The target, Immunity protein 22 from Pseudomonas: MGLIKSVSIWVANTNWEESTLREVMNPAYSEDGDFLGSEFTNAFSLGFVDDDSIEADKVKLTKSLSEAIDGFSYDVDIFADIKQKNISSPIHEIDTLALVYDYKFSGAPLTNSIRHKQFFFLGNFEYRE

The starting design, a minibinder of 74 residues: MEVSLYVLIISAQDRARRLLYRFDRGRLTLEQINSDFDEILRKIRLYELQPLTEEDREVIEEIREFIREFRRRN

In silico complex, binder last:
């Protein structure tokens, strides 16, 4: 029996290349080693998030949350919880996801723009390790 | 605010487990997951430059054994 943890999920339709997403997710550090954040973590005021806790990727453009989430860690648990909570996508089509594992986002802000593309917080969901 | 070394070590362990999950689901090639495991091991070597508690050392060994076992099977 594993531990129950939370993952926070954002969705977007960016039409970006993978390299652009990688730049957006890449954390910066000062010369003294202080975490300065990434464009993503700063847009949602996440504070320090260990890069090891993040999965972000481009997916085939889809209207379906299940198709979008398929292939991410603990995707079966996550989608089951999305269905239990009756969550629908805030956008028509998704081609980009960002997941922060072992994290529970406050929900503020619900949306923000990164390089002129809107990212939407989908919710916090449970998974069993 | 200061993040403890133990939290970073646990995060690395959790990432290793997620990588295996994705590999088992056919989402990573053998080359891709081993590259990511090498990155985890490099970060662990950096963490070992700091004073470690016994709990830190126990989790680090679990991570190394996890990766060694994966590589033996594949």
């Amino acid at each position: 029996m594993g531990l129950i943890k939370s993952v926070s999920i954002w969705v977007a339709n960016t039409n970006w290349e993978e390299s652009t997403l990688r730049e957006v997710m890449n954390p910066a550090y000062s010369e003294d080693g202080d975490f300065l954040g990434s464009e993503f973590t700063n847009a949602f005021s996440l504070g320090f998030v260990d890069d090891d806790s993040i999965e972000a990727d481009k997916v085939k453009l889809t209207k379906s949350l299940s198709e979008a989430i398929d292939g991410f860690s603990y995707d079966v648990d996550i989608f089951a919880d999305i269905k239990q909570k009756n969550i629908s996508s805030p956008i028509h089509e998704i081609d980009t996801l960002a997941l922060v594992y072992d994290y529970k986002f406050s929900g503020a802000p619900l949306t923000n723009s990164i390089r002129h593309k809107q990212f939407f917080f989908l919710g916090n969901f449970e998974y069993r390790e | 605010m200061e993040v403890s070394l133990y939290v970073l070590i646990i995060s690395a362990q959790d990432r290793a487990r997620r990588l295996l999950y994705r590999f088992d689901r056919g989402r990573l090639t053998l080359e891709q997951i081993n590259s990511d495991f090498d990155e985890i091991l490099r970060k662990i070597r950096l963490y070992e430059l700091q004073p470690l508690t016994e709990e830190d050392r126990e989790v680090i060994e679990e991570i190394r054994e996890f990766i060694r076992e994966f590589r033996r099977r594949n």

The site on the target was largely acidic, with D50, D52, E55, D70, D75 and E129 lying among K5, S73 and the aromatic F48, Y74 and Y101. The binder met it chiefly through its arginine-rich first helix. Binding was never measured; all structures and outcomes here are computed predictions. Each design was made from the best so far, the incumbent, and compared with it. Below, residues belong to the binder unless marked as the target's.

The first design changed D to S at position 14 in the first helix and E to R at position 61 in the third. D14 had formed a salt bridge with target K5 but lay near target D102 and E129; E61 had no lasting contact. From what the model said, the pair likely enhanced binding, and this became the incumbent. S14 hydrogen-bonded to target E129, and R17 now packed against that residue. Since R61 made no lasting contact, relief of charge repulsion at position 14 was a plausible cause, though neither mutation was tried alone.

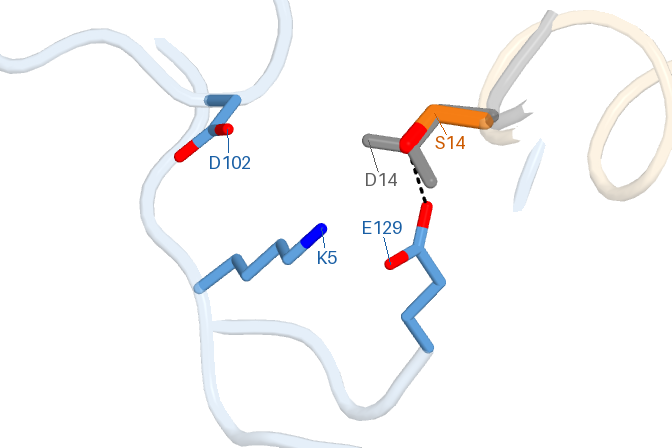
D to S at position 14, with the old side chain gray, the new one orange, and target K5, D102 and E129 blue. In every panel, a dashed line is a polar contact in that particular model; only those that persist from model to model count as bonds in the text.

Next came V to I at position 3, S to R at position 11 and S to D at position 14. V3, in the opening loop, had rested on target F48; S11 had hydrogen-bonded to target D50 and S53, and S14 to target E129. As modeled, the combination appeared to impair binding. I3 kept its partner and R11 formed a salt bridge with target D50, but D14 again faced target E129, which R17 released. Renewed repulsion may have outweighed the added attractions.

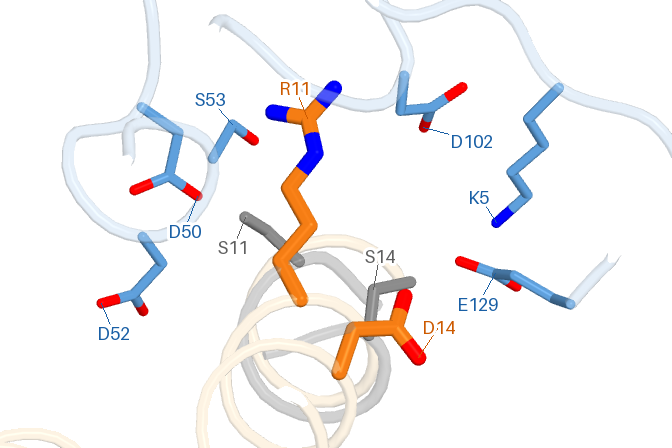
S to R at position 11 and S to D at position 14, with target K5, D50, D52, S53, D102 and E129.

Another design changed A to I at position 12, Y to L at position 21 and R to Q at position 22. A12 had grazed target D52. Y21 had packed against target S73 and Y74 and hydrogen-bonded to target D75 and V76, while R22 bonded to the backbone of target G71. The mutant was expected to bind far less avidly than the incumbent. It could not be placed reliably, perhaps partly because leucine lacks tyrosine's ring and hydroxyl.

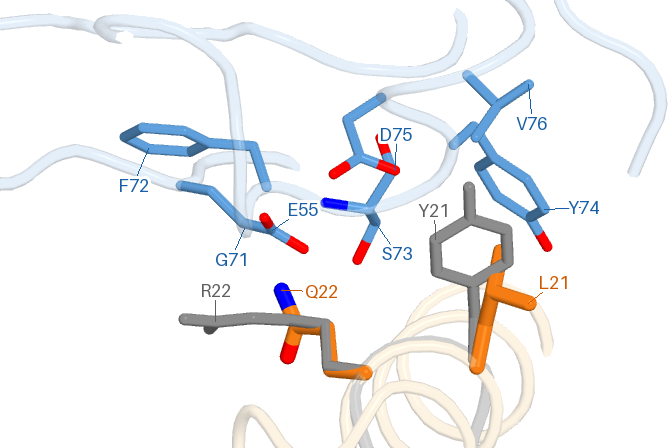
Y to L at position 21 and R to Q at position 22, overlaid on the incumbent's pose beside target G71 through V76.

The mutations S to A at position 11, S to F at position 14 and R to P at position 17 followed. S11 had bonded to target D50 and S53, and the other two had engaged target E129. The predicted result was a large loss of affinity. A11 and F14 offered packing in place of hydrogen bonds, and P17 had no lasting contact. Proline may also have strained the helix.

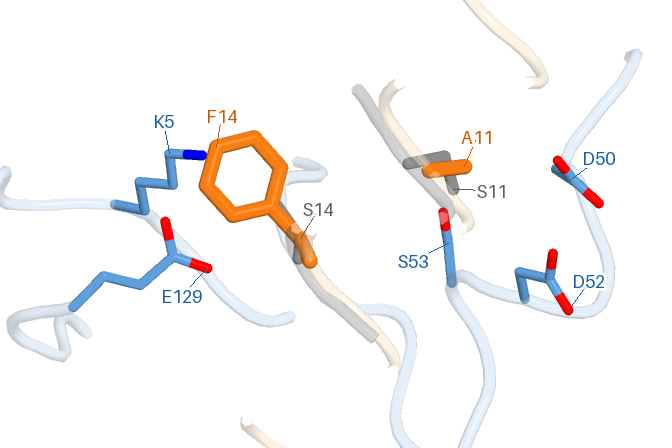
S to A at position 11 and S to F at position 14, with target K5, D50, D52, S53 and E129.

R to L at position 17 and R to E at position 25 replaced arginines that had formed salt bridges with target E129 and D75, respectively. Carrying both, the modeled complex appeared far less stable than the incumbent's. No dependable arrangement emerged, but removing positive charges and adding a negative one plausibly suited this acidic surface poorly.

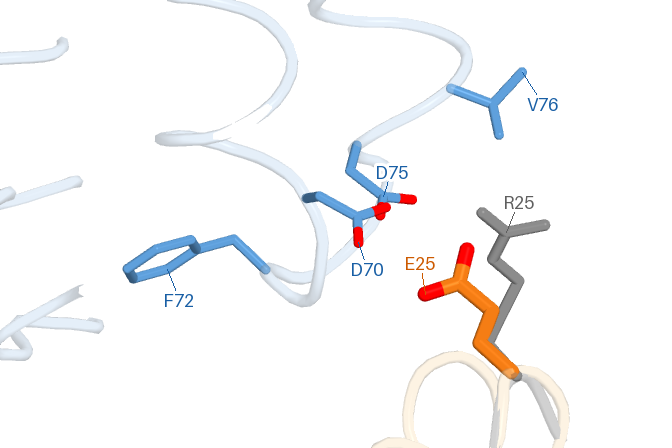
R to E at position 25, overlaid on the incumbent's pose beside target D70, F72, D75 and V76.

The next design changed V to P at position 3 and S to T at position 11. V3 had touched target F48, and S11 had hydrogen-bonded to target D50 and S53. The computed consequence was strengthened binding, and both mutations were carried forward. P3 still met target F48, T11 packed against target D50 and D52 without the former hydrogen bonds, and K43 gained a salt bridge to target D50. Threonine's extra methyl may have improved the fit, or proline may have steadied the loop.

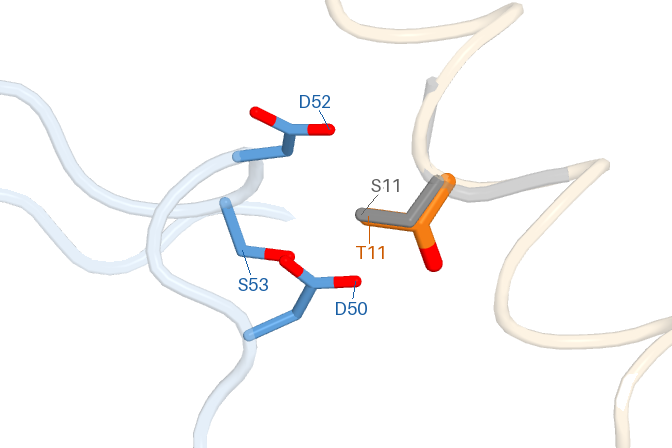
S to T at position 11, with target D50, D52 and S53.

L to P at position 8 was paired with T to R at position 11. L8 had leaned on target F48, and T11 on target D50 and D52. According to the model, the pair likely diminished binding. R11 formed a salt bridge with target D50, but P8 only brushed the surface, P3 left target F48, and R17 and K43 lost their bridges to target E129 and D50, respectively. A proline within the helix may have shifted these neighbors.

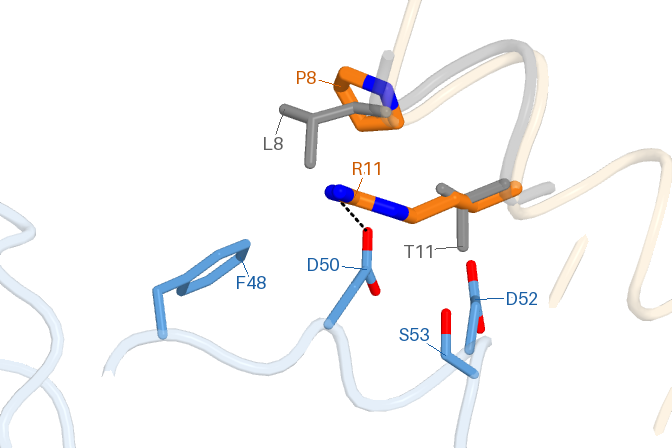
L to P at position 8 and T to R at position 11, with target F48, D50, D52 and S53.

Then came R to M at position 15 and R to Y at position 18. R15 had paired with target D52. R18 had formed a salt bridge with target E55, bonded to the backbone of target D52 and packed against target S73, Y74 and Y101. When modeled, the mutations appeared to impair binding severely. The binder's placement was uncertain, but neither replacement could offer the charge that had complemented those acids.

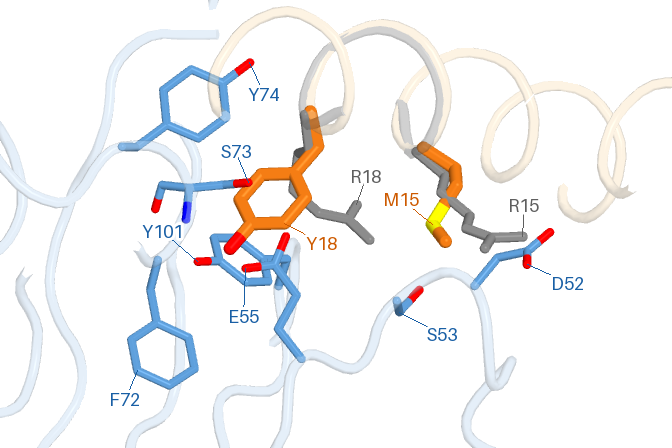
R to M at position 15 and R to Y at position 18, overlaid on the incumbent's pose beside target D52, E55, S73, Y74 and Y101.

A further design changed S to Q at position 14 and, in the second helix, K to Y at position 43 and Y to R at position 47. S14 had bonded to target E129, K43 had bridged to target D50 and D52, and Y47 had skimmed target D50. This mutant was predicted to bind much less avidly than the incumbent. Q14 bonded to target D102 instead, while Y43 and R47 found no steady partner. Losing the lysine's salt bridges probably contributed.

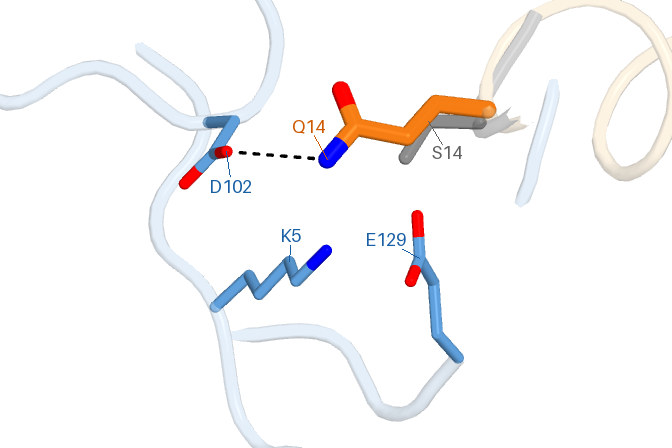
S to Q at position 14, with target K5, D102 and E129.

R to E at position 15, R to Y at position 25 and R to L at position 27 were tried together. R15 had paired with target D52, R25 with target D70 and D75, and R27, in the loop after the first helix, with target D70. Predicted affinity fell sharply. The variant had no trustworthy placement, consistent with lost charge complementarity along the site.

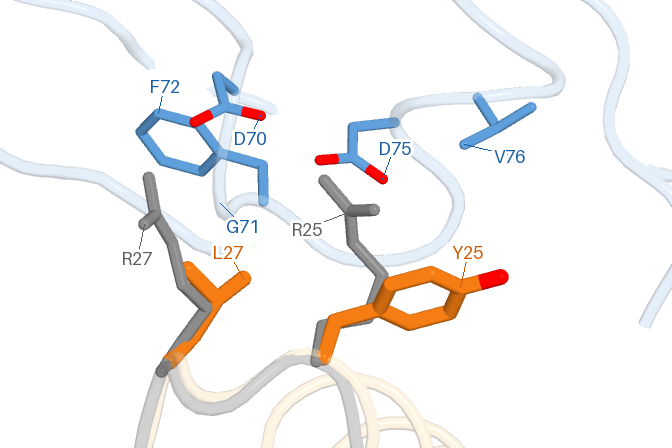
R to Y at position 25 and R to L at position 27, overlaid on the incumbent's pose beside target D70, G71 and D75.

The next mutations were E to P at position 2, A to L at position 12 and R to K at position 17. E2 had made no lasting contact, A12 had scarcely reached target D52, and R17 had bridged to target E129. With these changes the modeled complex appeared more stable, and the design became the incumbent. L12 packed against target D52, K17 preserved the salt bridge, and P2 remained unengaged. R18 gained contact with target S53, although K43 lost its bridge to target D50. Leucine's longer reach may have helped, but its share could not be separated.

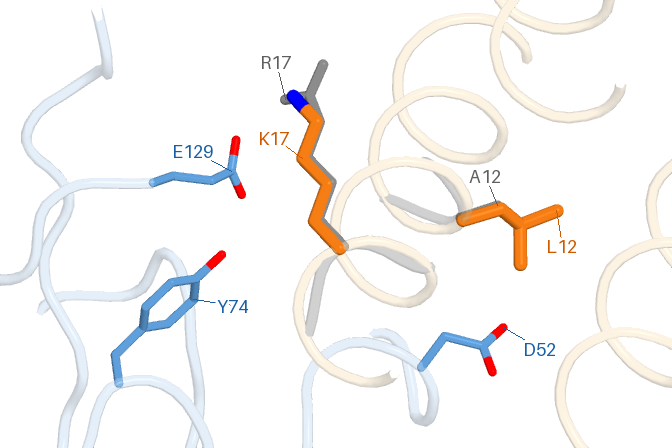
A to L at position 12 and R to K at position 17, with target D52, Y74 and E129.

Y to K at position 21 accompanied R to E at position 25. Y21 had engaged target S73 through V76, and R25 had paired with target D75. The predicted consequence was weakened binding. The binder sat differently, with neither new residue in steady contact. Losing the tyrosine's bonds and reversing a nearby charge may have unseated this end of the helix.

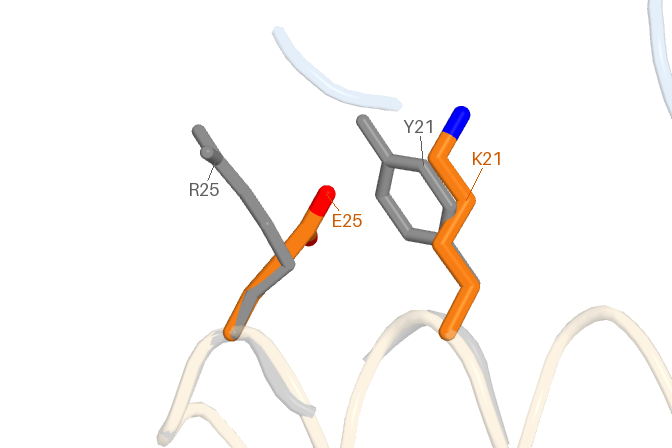
Y to K at position 21 and R to E at position 25, with the incumbent overlaid on the variant's pose and no target residue near enough to draw.

K to F at position 17 and R to Y at position 18 altered adjacent residues. K17 had paired with target E129, and R18 with target E55 amid its packing and backbone contacts. By the model's account, the mutations likely diminished binding greatly. No reliable geometry was obtained; presumably aromatic bulk could not stand in for the salt bridges.

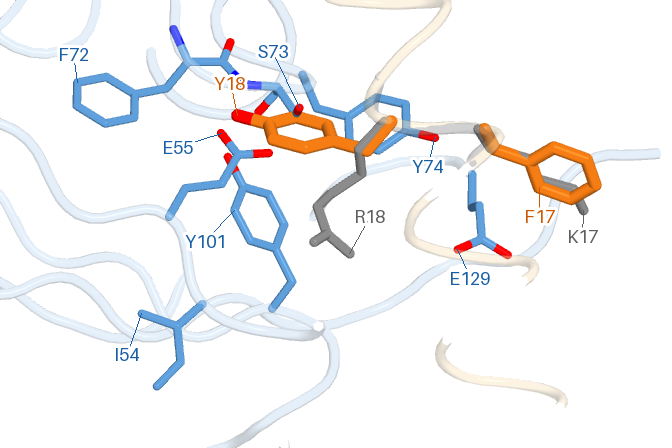
K to F at position 17 and R to Y at position 18, overlaid on the incumbent's pose beside target E55, Y74, Y101 and E129.

Another design changed L to Y at position 12 and R to K at position 25. L12 had rested against target D52, and R25 had bridged to target D75. In the model, this pair appeared to impair binding heavily. The placement was unresolved, so contacts gave no explanation. Tyrosine may have been too bulky, or lysine may have kept arginine's charge without its reach and bonding geometry.

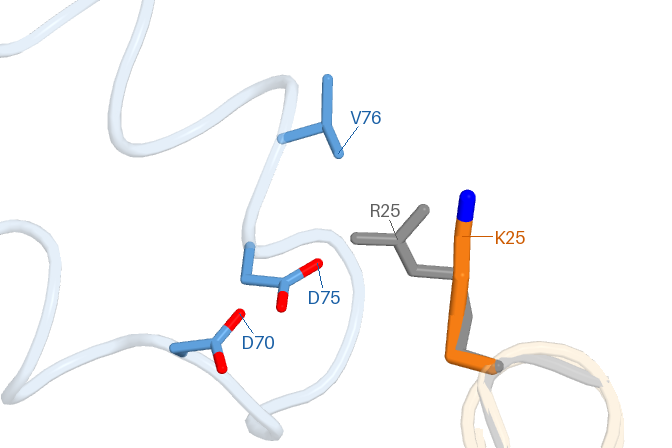
R to K at position 25, overlaid on the incumbent's pose beside target D70, D75 and V76.

P to G at position 3, R to A at position 22 and R to H at position 27 came next. P3 had touched target F48, R22 target S73, and R27 target D70 and G71. The mutant was expected to bind far less avidly than the incumbent. It found no convincing position on the target, possibly because the smaller residues offered less packing and histidine, usually neutral, made a poor partner for an acid.

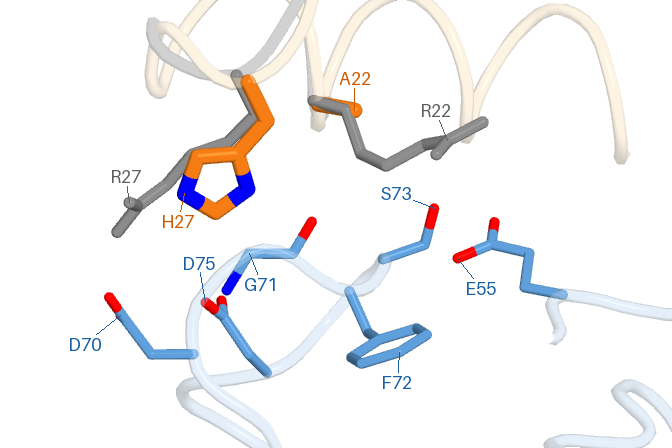
R to A at position 22 and R to H at position 27, overlaid on the incumbent's pose beside target D70, G71 and S73.

R to H at position 18 was combined with R to A at position 27. R18 had bridged to target E55 while lying against target S53, S73, Y74 and Y101; R27 had bridged to target D70. The variant showed a large loss of predicted affinity. Its contacts could not be established, but both replacements probably lacked the length and charge for those bridges.

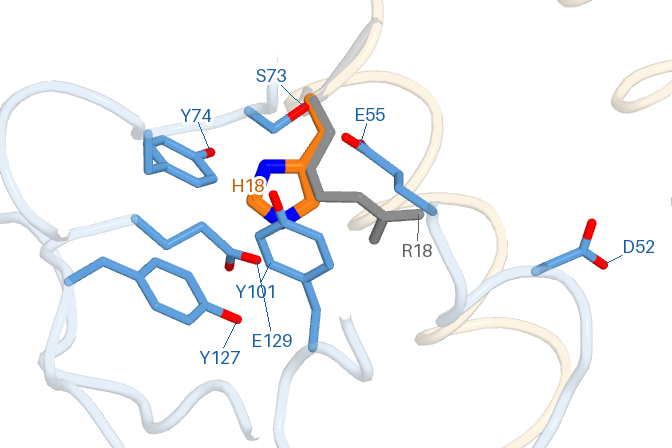
R to H at position 18, overlaid on the incumbent's pose beside target D52, E55, S73, Y74 and Y101.

P to K at position 3 was tried with S to Y at position 14. P3 had lain against target F48, and S14 had hydrogen-bonded to target K5 and E129. Carrying these mutations, the computed complex appeared far less stable than the incumbent's. K3 still met target F48, and Y14 bonded to target K5 and packed against target E129, but K17 lost target E129 and R18 lost target S53. The ring may have crowded out K17.

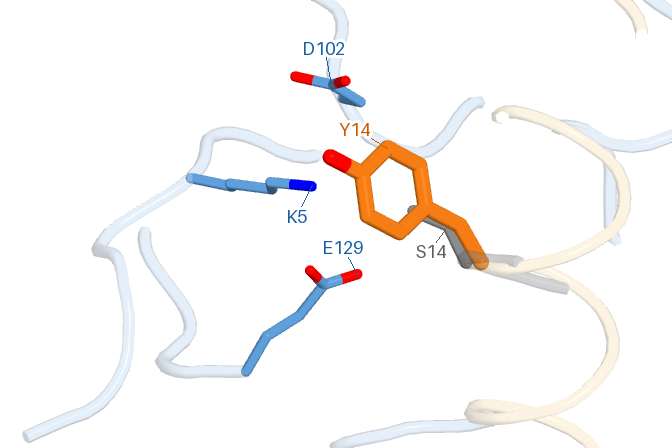
S to Y at position 14, with target K5, D102 and E129.

The best design overall, predicted to bind far better than the start, carried P2, P3, T11, L12, S14, K17 and R61.

Its sequence was: MPPSLYVLIITLQSRAKRLLYRFDRGRLTLEQINSDFDEILRKIRLYELQPLTEEDREVIREIREFIREFRRRN

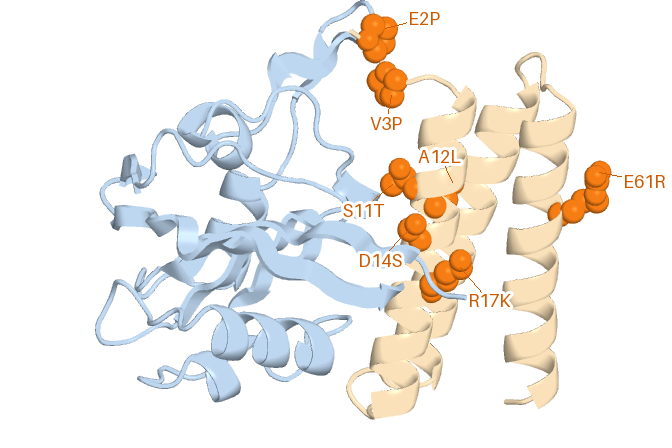
The whole final complex, with the target pale blue, the binder pale orange and side chains that differ from the start as orange spheres.

The predictions favored a positively charged helix laid along the target's acids: R15 at target D52, K17 or R17 at target E129, R18 at target E55 and R25 at target D75, supported by R27 at target D70 and K43 at target D52. R18 and Y21 combined packing with bonds to the target's backbone, and R22 joined them against target S73. The preferred designs also had a small, neutral hydrogen-bonding serine at position 14, threonine and leucine packing at positions 11 and 12, and a loop proline against target F48.

Because mutations always came in groups, individual effects remained inferences. Within that limit, the predictions disfavored removing or reversing the interface's positive charges, replacing Y21, placing an acid or a larger side chain at position 14, and putting proline inside the first helix. Extra positive charge was not enough by itself: both designs with R11 made a new salt bridge, yet both were predicted to bind more weakly.